User: The target is the Rop family plasmid primer RNA-binding protein from Enterobacteriaceae.

Target sequence: MTRQESAALNMAKFIRAQTLLLLERLEQMDLDEAAGCCEHLHYQAEALYAMLNAQIGEENACKSVNGCAIQCAAVRRGRGVGA

Starting antibody Fv, numbered sequentially along each chain: VH: QVQLVQSGAEVKKPGASVKVSCKASGYTFTTYGLSWVRQAPGQGLEWMGVIRKDGSPKYAQKLQGRVTMTTDTSTSTAYMELRSLRSDDTAVYYCARLRVYYENVWGQGTTVTVSS VL: DIQMTQSPSSLSASVGDRVTITCRASEDIPFRLSWYQQKPGKAPKLLIYAAEILRTGVPSRFSGSGSGTDFTLTISSLQPEDFATYYCQQLYPPYTFGQGTKLEIK

Modelled complex:
């Protein structure tokens, strides 16, 4: 994994975590509408991290196998969250 | 203050049904889902299901067909009905407010005893 | 359904000890894992969510780590009020709990 790939993953993970921290704070302030908006933002941050992690993982797996066909399109999907 | 207040203890016979209520206050009821979790005496926590904020339920596979979860938004109250009760349904039943990845507010619990 | 297996089932420790409780999922659950503390006759109390985020108001001696299938709750310096039963819960529907770990005073 390259330095740029590692940095992007760490940034995406940080954003995912920060949206959860903000969400908890908004709940404590009784700002339900903003909290709803923040919850949506968090789901997008989660999806971004999952997509980025899968794309980097597929790329690295192809490089590691030597002679890997260009079939690095599979994306592992997380399960949805109901609430 | 966010609170979930549950209905009182129930004693039931096998084959009967029970309906537990959970009244929410201190927040906008329609912005959260509610989970139901039970705990048999001396046992661990068992997730029963969730009623999502859009009113759609999801139930644990073990309870599918015997449980119904509903809400009444006009009274900010959630309901869990468990039918065809058996002695192994004896438990404390909790409602809990679902936030993204956790139940962050819990009701006080409702003891349901099923005995012949 | 995703099965959650906690280790150990029970644990005896002294005040001041470092305690580690583990939770293993039967399939990948990238990070949506919560830890709860429950005392007798009380509802569970949320400690940690998203595997590693400490809930506001929870003492900093509690920490969480892990991803995928293996997750850990750590109490860095055990206090008298920490003797309780601890549960993990995975938050991919259906939201299954681990069987619990009873932490007792030695």
């Amino acid at each position: 994994m390259t330095r740029q790939e590692s940095a992007a993953l760490n940034m995406a993970k940080f954003i995912r975590a920060q949206t959860l921290l903000l969400l908890e704070r908004l709940e404590q302030m009784d700002l339900d509408e903003a909290a709803g908006c923040c919850e949506h933002l968090h789901y997008q941050a989660e999806a971004l991290y999952a997509m980025l992690n899968a794309q980097i993982g597929e790329e690295n797996a192809c490089k590691s196998v030597n002679g890997c066909a260009i079939q690095c399109a599979a994306v592992r999907r997380g399960r949805g969250v109901g609430a | 203050q966010v609170q979930l207040v549950q209905s009182g203890a129930e004693v039931k016979k096998p084959g009967a049904s029970v309906k537990v209520s959970c009244k929410a206050s201190g927040y906008t009821f329609t912005t959260y889902g509610l989970s139901w979790v039970r705990q048999a005496p001396g046992q661990g926590l068992e997730w029963m299901g969730v009623i999502r904020k859009d009113g759609s339920p999801k139930y644990a596979q073990k309870l599918q067909g015997r449980v119904t979860m509903t809400t009444d938004t006009s009274t900010s109250t959630a309901y869990m009905e468990l039918r065809s009760l058996r002695s192994d349904d004896t438990a404390v039943y909790y409602c809990a407010r679902l936030r993204v990845y956790y139940e962050n507010v819990w009701g006080q619990g409702t003891t349901v005893t099923v005995s012949s | 359904d995703i099965q959650m297996t906690q280790s150990p089932s029970s644990l005896s420790a002294s005040v001041g000890d470092r305690v580690t409780i583990t939770c293993r999922a039967s399939e990948d659950i990238p990070f949506r894992l919560s830890w709860y503390q429950q005392k007798p006759g009380k509802a569970p109390k949320l400690l940690i969510y998203a595997a590693e985020i400490l809930r506001t108001g929870v003492p900093s001696r509690f920490s969480g780590s892990g991803s995928g299938t293996d997750f850990t709750l750590t109490i860095s310096s055990l206090q008298p009020e920490d003797f309780a039963t601890y549960y993990c819960q995975q938050l991919y529907p259906p939201y299954t709990f681990g069987q619990g770990t009873k932490l007792e005073i030695k």

All structures and shifts in binding here are computed, not measured.

The starting design is the first reference, and its contacts are unknown because it has no reliable pose. What happens to binding with light Tyr95Arg in CDR-L3?

Expert: Predicted binding gets weaker. The pose stays uncertain, so no contact explains why.

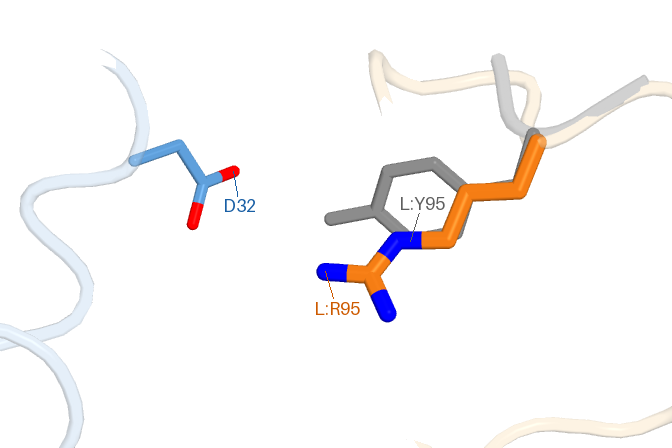
Light Tyr95Arg near target Asp32, with the old binder overlaid on the new pose, the old side chain gray, the new one orange and target residues blue. The close-ups each come from a single predicted structure, whose polar contacts are dashed; some don't hold up in repeat predictions, and the text doesn't count them.

User: Do heavy Arg99Met in CDR-H3 plus light Glu27Tyr and Arg32Phe in CDR-L1 make a tighter or looser binder?

Expert: Looser, as modelled. Three charges disappear, but without a dependable pose their roles are unclear.

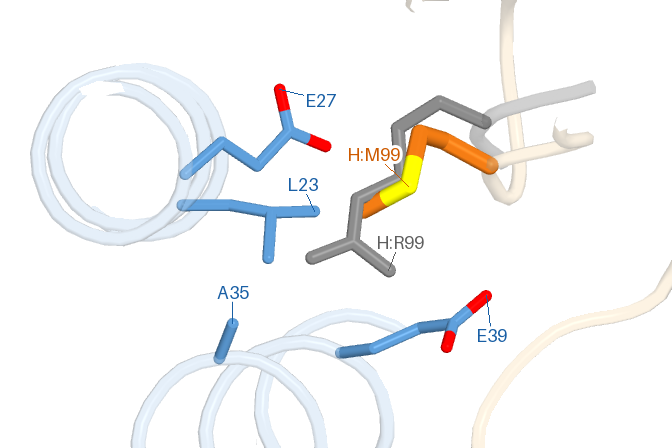
Heavy Arg99Met with target Leu23, Glu27, Ala35 and Glu39.

User: Is heavy Arg99Leu with light Tyr92Gly in CDR-L3 predicted to bind more strongly?

Expert: No, it appears weaker, still without a settled pose. Both rounds replacing heavy Arg99 lose ground, hinting that its charge matters, though neither isolates it.

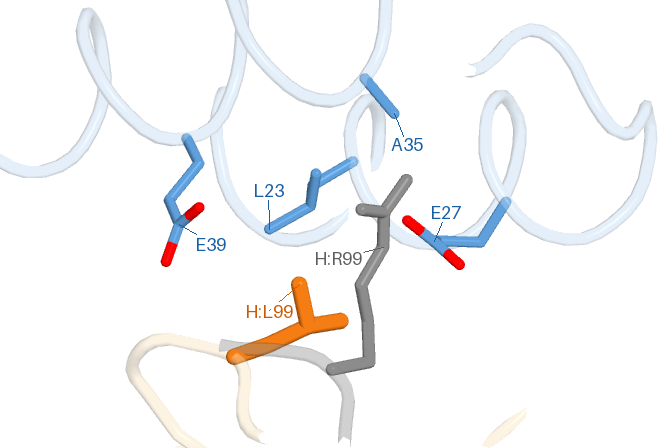
Heavy Arg99Leu with target Leu23, Glu27, Ala35 and Glu39.

User: What do heavy Pro57Thr in CDR-H2, heavy Leu98Phe in CDR-H3 and light Ile53Asn in CDR-L2 do to affinity?

Expert: They reduce predicted affinity. The placement is too uncertain to suggest a cause.

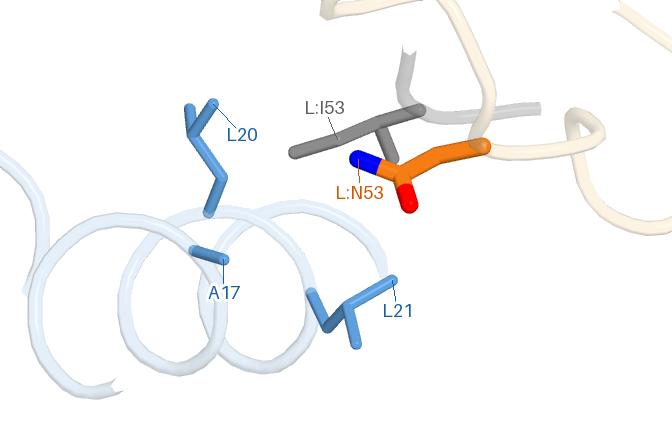
Light Ile53Asn with target Ala17, Leu20 and Leu21.

User: Should heavy Tyr27His in CDR-H1 with heavy Tyr101Phe in CDR-H3 bind worse than the reference?

Expert: Yes, it is expected to bind worse, again with no trustworthy contacts. The starting design remains the reference.

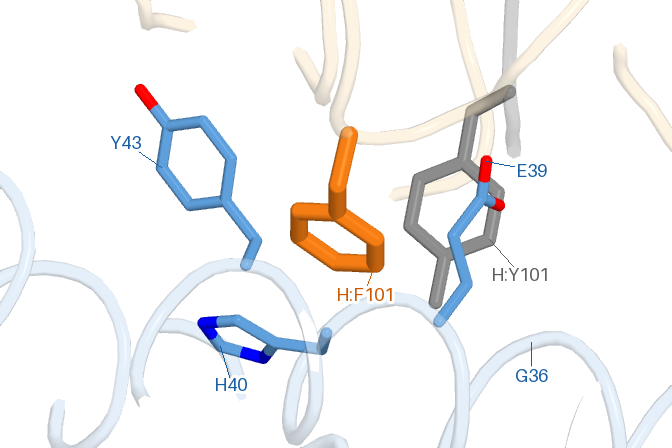
Heavy Tyr101Phe, overlaid on the new pose, with target Gly36, Glu39, His40 and Tyr43.

User: What happens if we go with heavy Tyr32Phe in CDR-H1 and light Ile53Leu?

Expert: Predicted binding improves, and both carry forward. A credible pose emerges, with heavy Phe32 against target Glu27 and light Leu53 on target Ala17, Leu20 and Leu21. Leucine plausibly fits that nonpolar helical patch, though either change could be responsible.

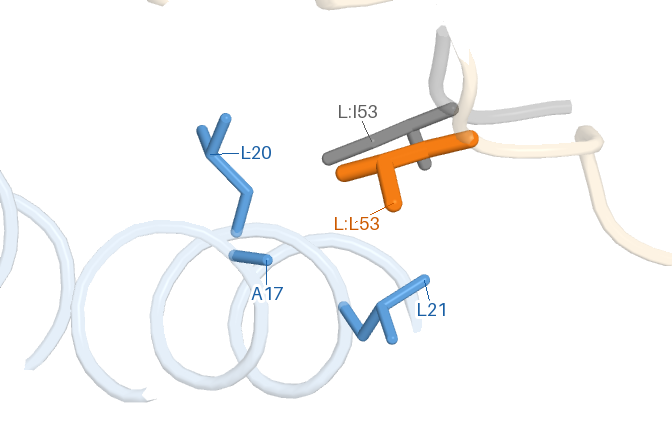
Light Ile53Leu with target Ala17, Leu20 and Leu21.

User: Next are heavy Thr31Ser in CDR-H1 and light Pro30Ser and Phe31Tyr in CDR-L1. Only light Phe31 has steady contacts, with target Arg16 and Glu46. Tighter or looser?

Expert: Tighter by prediction, making this the reference. Light Tyr31 keeps target Arg16 and adds a hydrogen bond to Glu46, so its hydroxyl may help. Heavy Ser31 grazes target Glu39, light Ser30 makes no lasting contact, and heavy Val100 loses target Leu23.

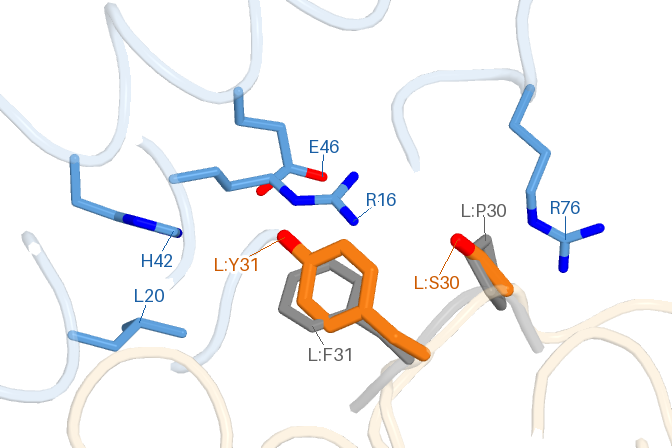
Light Phe31Tyr and Pro30Ser with target Arg16, Leu20, His42 and Glu46.

User: Neither heavy Leu98 nor light Ile29 in CDR-L1 consistently touches the target. Is heavy Leu98Arg with light Ile29Lys predicted to bind more strongly?

Expert: No, it appears far weaker, and the pose becomes unreliable. Putting charges at these hydrophobic positions may disturb the loops' own packing.

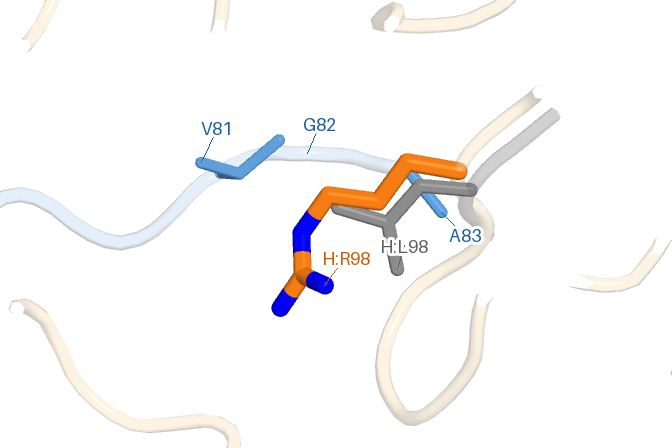
Heavy Leu98Arg with target Val81, Gly82 and Ala83.

User: What do heavy Arg52Tyr in CDR-H2, heavy Val100Ala in CDR-H3 and light Ile29Val do to affinity? Of these, only heavy Val100 rests against the target, at Leu20 and Glu39.

Expert: They raise computed affinity and are kept. Heavy Ala100 just brushes target Leu20, Leu23, Glu39 and Tyr43, while the other two have no steady contact. Heavy Tyr101 gains packing against target Tyr43 and Glu46, and heavy Arg99 trades packing on target Glu27 for Ala35. The smaller alanine may let CDR-H3 settle, but its effect is not isolated.

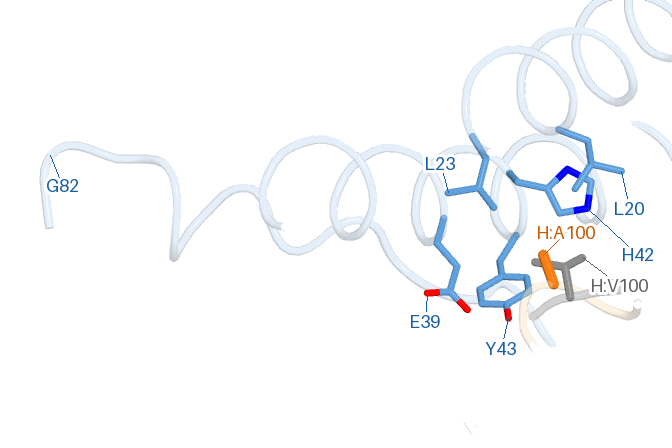
Heavy Val100Ala with target Leu20, Leu23, Glu39 and Tyr43.

User: Heavy Leu98 still lacks a stable target contact. Should heavy Leu98Tyr bind worse than the reference?

Expert: No, it is predicted to bind better and becomes the reference. The tyrosine has no steady target contact either, but heavy Thr28 now meets target Asp32. The benefit may be indirect, through loop shape. Phenylalanine here lost earlier alongside other changes, so a ring alone may not suffice.

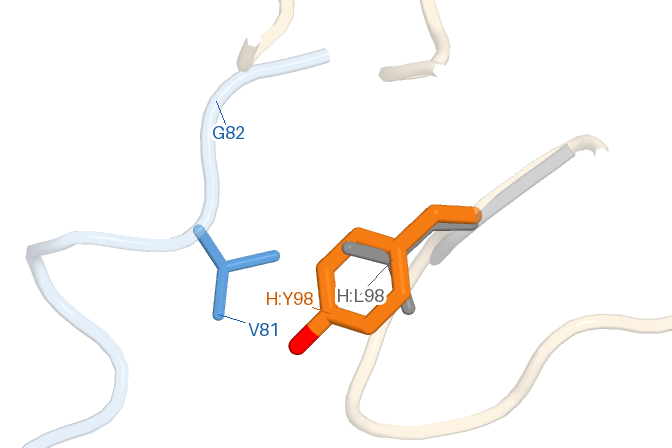
Heavy Leu98Tyr, overlaid on the new pose, with target Val81 and Gly82.

User: Light Tyr49, in the framework, lies against target Leu20 and Glu24 and hydrogen-bonds to the latter; light Tyr92 has no regular target partner. Is light Tyr49Leu with Tyr92His tighter or looser?

Expert: Far looser in the prediction, with no dependable pose. Losing light Tyr49's ring and hydroxyl is a likely cause, though the histidine may contribute.

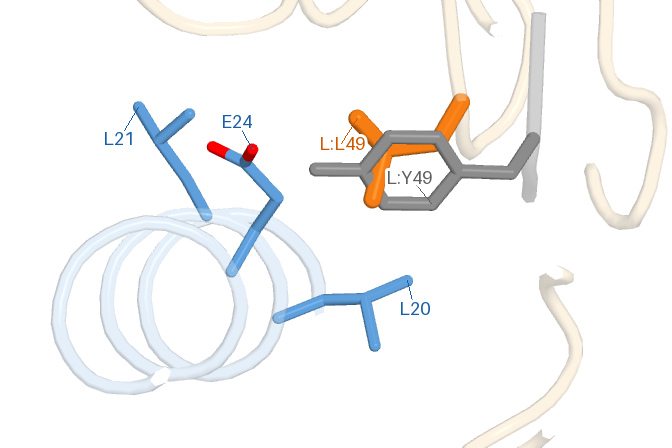
Light Tyr49Leu with target Leu20, Leu21 and Glu24.

User: Light Tyr49Asn replaces that same tyrosine, and heavy Phe32Trp enlarges the ring on target Glu27. Is this pair predicted to bind more strongly?

Expert: No, it appears much weaker, and the pose moves. Heavy Trp32 keeps target Glu27, but light Asn49 only skims target Leu20. New contacts form with target Glu24, Asp32 and Glu39, while losses include heavy Arg97's salt bridge to target Glu27. Both rounds replacing light Tyr49 suggest that smaller side chains cannot do its job, though neither changes it alone.

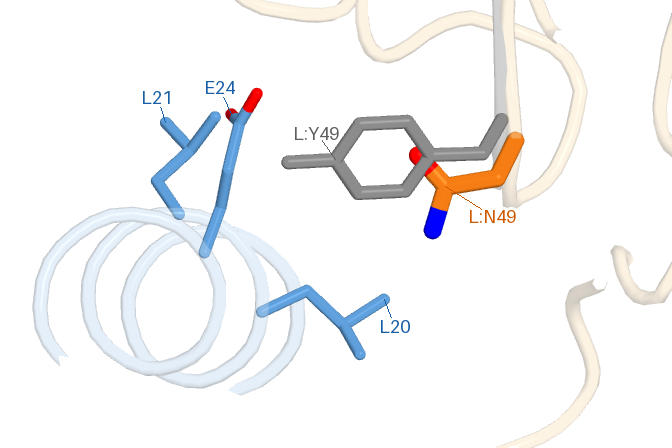
Light Tyr49Asn with target Leu20, Leu21 and Glu24.

User: Heavy Ala100 lightly touches target Leu20, Leu23, Glu39 and Tyr43, and light Ser30 now grazes target Arg16. What do heavy Ala100Arg and light Ser30Arg do to affinity?

Expert: They sharply reduce predicted affinity. Heavy Arg100 forms salt bridges with target Glu27 and Glu39, and light Arg30 brushes target Glu46 and Ala50. However, the antibody shifts, and CDR-H1 loses contacts with target Glu27 and Asp32. The added bulk probably costs more than the charge pairs return.

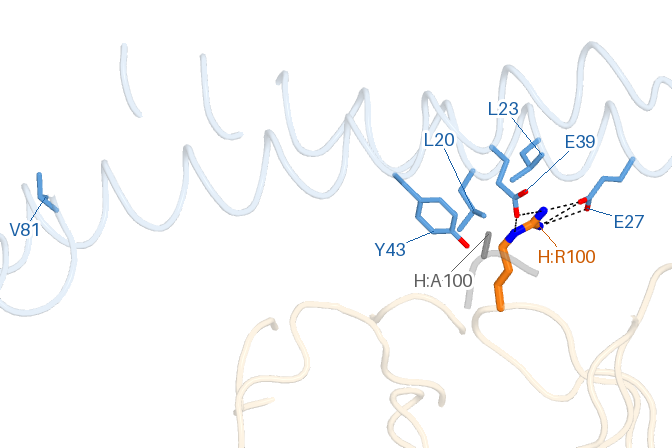
Heavy Ala100Arg with target Leu23, Glu27, Glu39 and Tyr43.

User: Heavy Phe32 sits on target Glu27, light Arg32 forms a salt bridge with target Glu46, and light Pro93 in CDR-L3 has no steady contact. Should heavy Phe32Tyr with light Arg32Lys and Pro93Ser bind worse?

Expert: No, predicted binding is about the same, so the reference stays. Light Lys32 preserves the bridge, and light Ser93 finds no lasting partner. Heavy Tyr32 and Thr28 add hydrogen bonds to target Glu27 and Asp32 respectively, perhaps only replacing bonds to water.

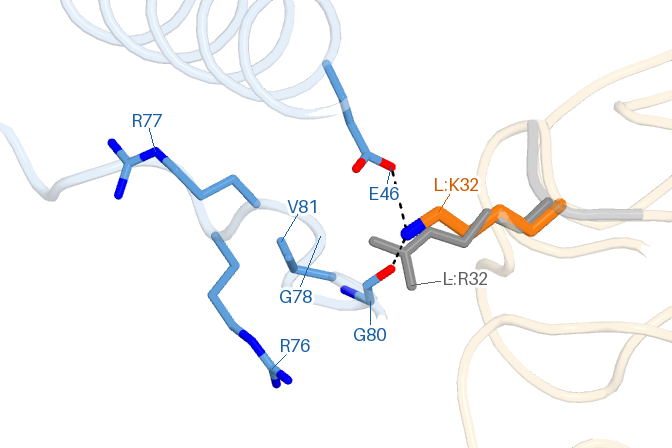
Light Arg32Lys with target Glu46, Arg76 and Arg77.

User: Heavy Thr28 in CDR-H1 rests on target Asp32, and heavy Tyr102 in CDR-H3 hydrogen-bonds to target Glu27. What happens with heavy Thr28Leu and Tyr102Arg?

Expert: Predicted binding improves greatly, and both are kept. Heavy Leu28 stays against target Asp32, while heavy Arg102 lies along target Leu23 and forms a salt bridge with Glu27. Heavy Arg97 loses its own bridge to that glutamate, and heavy Ser31 its hydrogen bond to target Asp32. Arginine's long stem and charged tip seem suited to this mixed surface, though the leucine may share the credit.

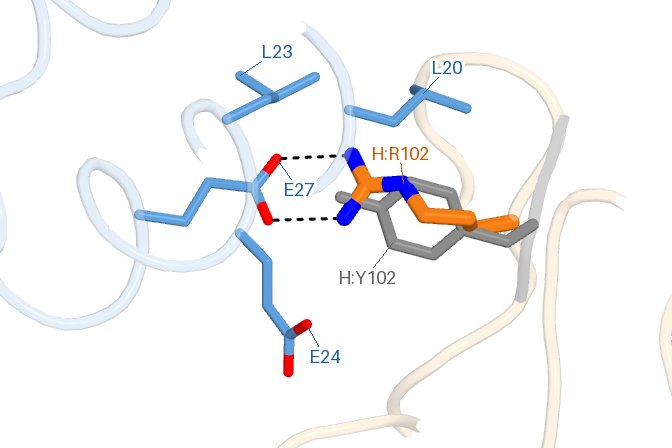
Heavy Tyr102Arg with target Leu20, Leu23, Glu24 and Glu27.

User: Which design is best overall, and what does this target want from a binder?

Expert: That latest reference has a confidently modelled interface and is predicted to bind far better than the start: VH: QVQLVQSGAEVKKPGASVKVSCKASGYLFTSFGLSWVRQAPGQGLEWMGVIYKDGSPKYAQKLQGRVTMTTDTSTSTAYMELRSLRSDDTAVYYCARYRAYRENVWGQGTTVTVSS VL: DIQMTQSPSSLSASVGDRVTITCRASEDVSYRLSWYQQKPGKAPKLLIYAAELLRTGVPSRFSGSGSGTDFTLTISSLQPEDFATYYCQQLYPPYTFGQGTKLEIK

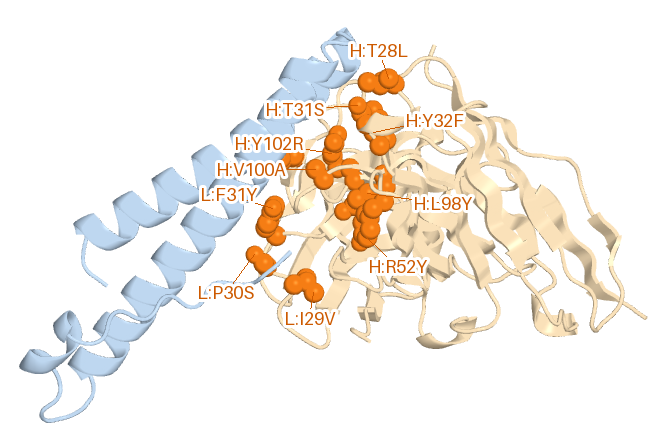
The final complex, with the target pale blue, the binder pale orange and side chains that differ from the start as orange spheres.

The predictions favor positive side chains facing the glutamates on the target's helices. Heavy Arg99 and Arg102 pair with target Glu27, heavy Lys53 and Arg99 with target Glu39, and light Arg32 with target Glu46, where lysine also seems acceptable.

They also favor tyrosines that both pack and hydrogen-bond: light Tyr49 at target Leu20 and Glu24, light Tyr31 at target Arg16, His42 and Glu46, and heavy Tyr101 at target Tyr43 and Glu46. Light Thr56 adds hydrogen bonds to target Glu24. Nonpolar light Leu53 covers target Ala17, Leu20 and Leu21, while heavy Leu28 and Phe32 rest on target Asp32 and Glu27. Supporting these contacts, the preferred design has tyrosine at heavy 98 and a small residue at heavy 100.

Mostly on the evidence of combined changes, the predictions disfavor replacing light Tyr49 or heavy Arg99, putting positive charges at heavy 98 and light 29, and crowding arginines into heavy 100 and light 30. Extra salt bridges appear useful only where they fit without displacing the rest of the interface.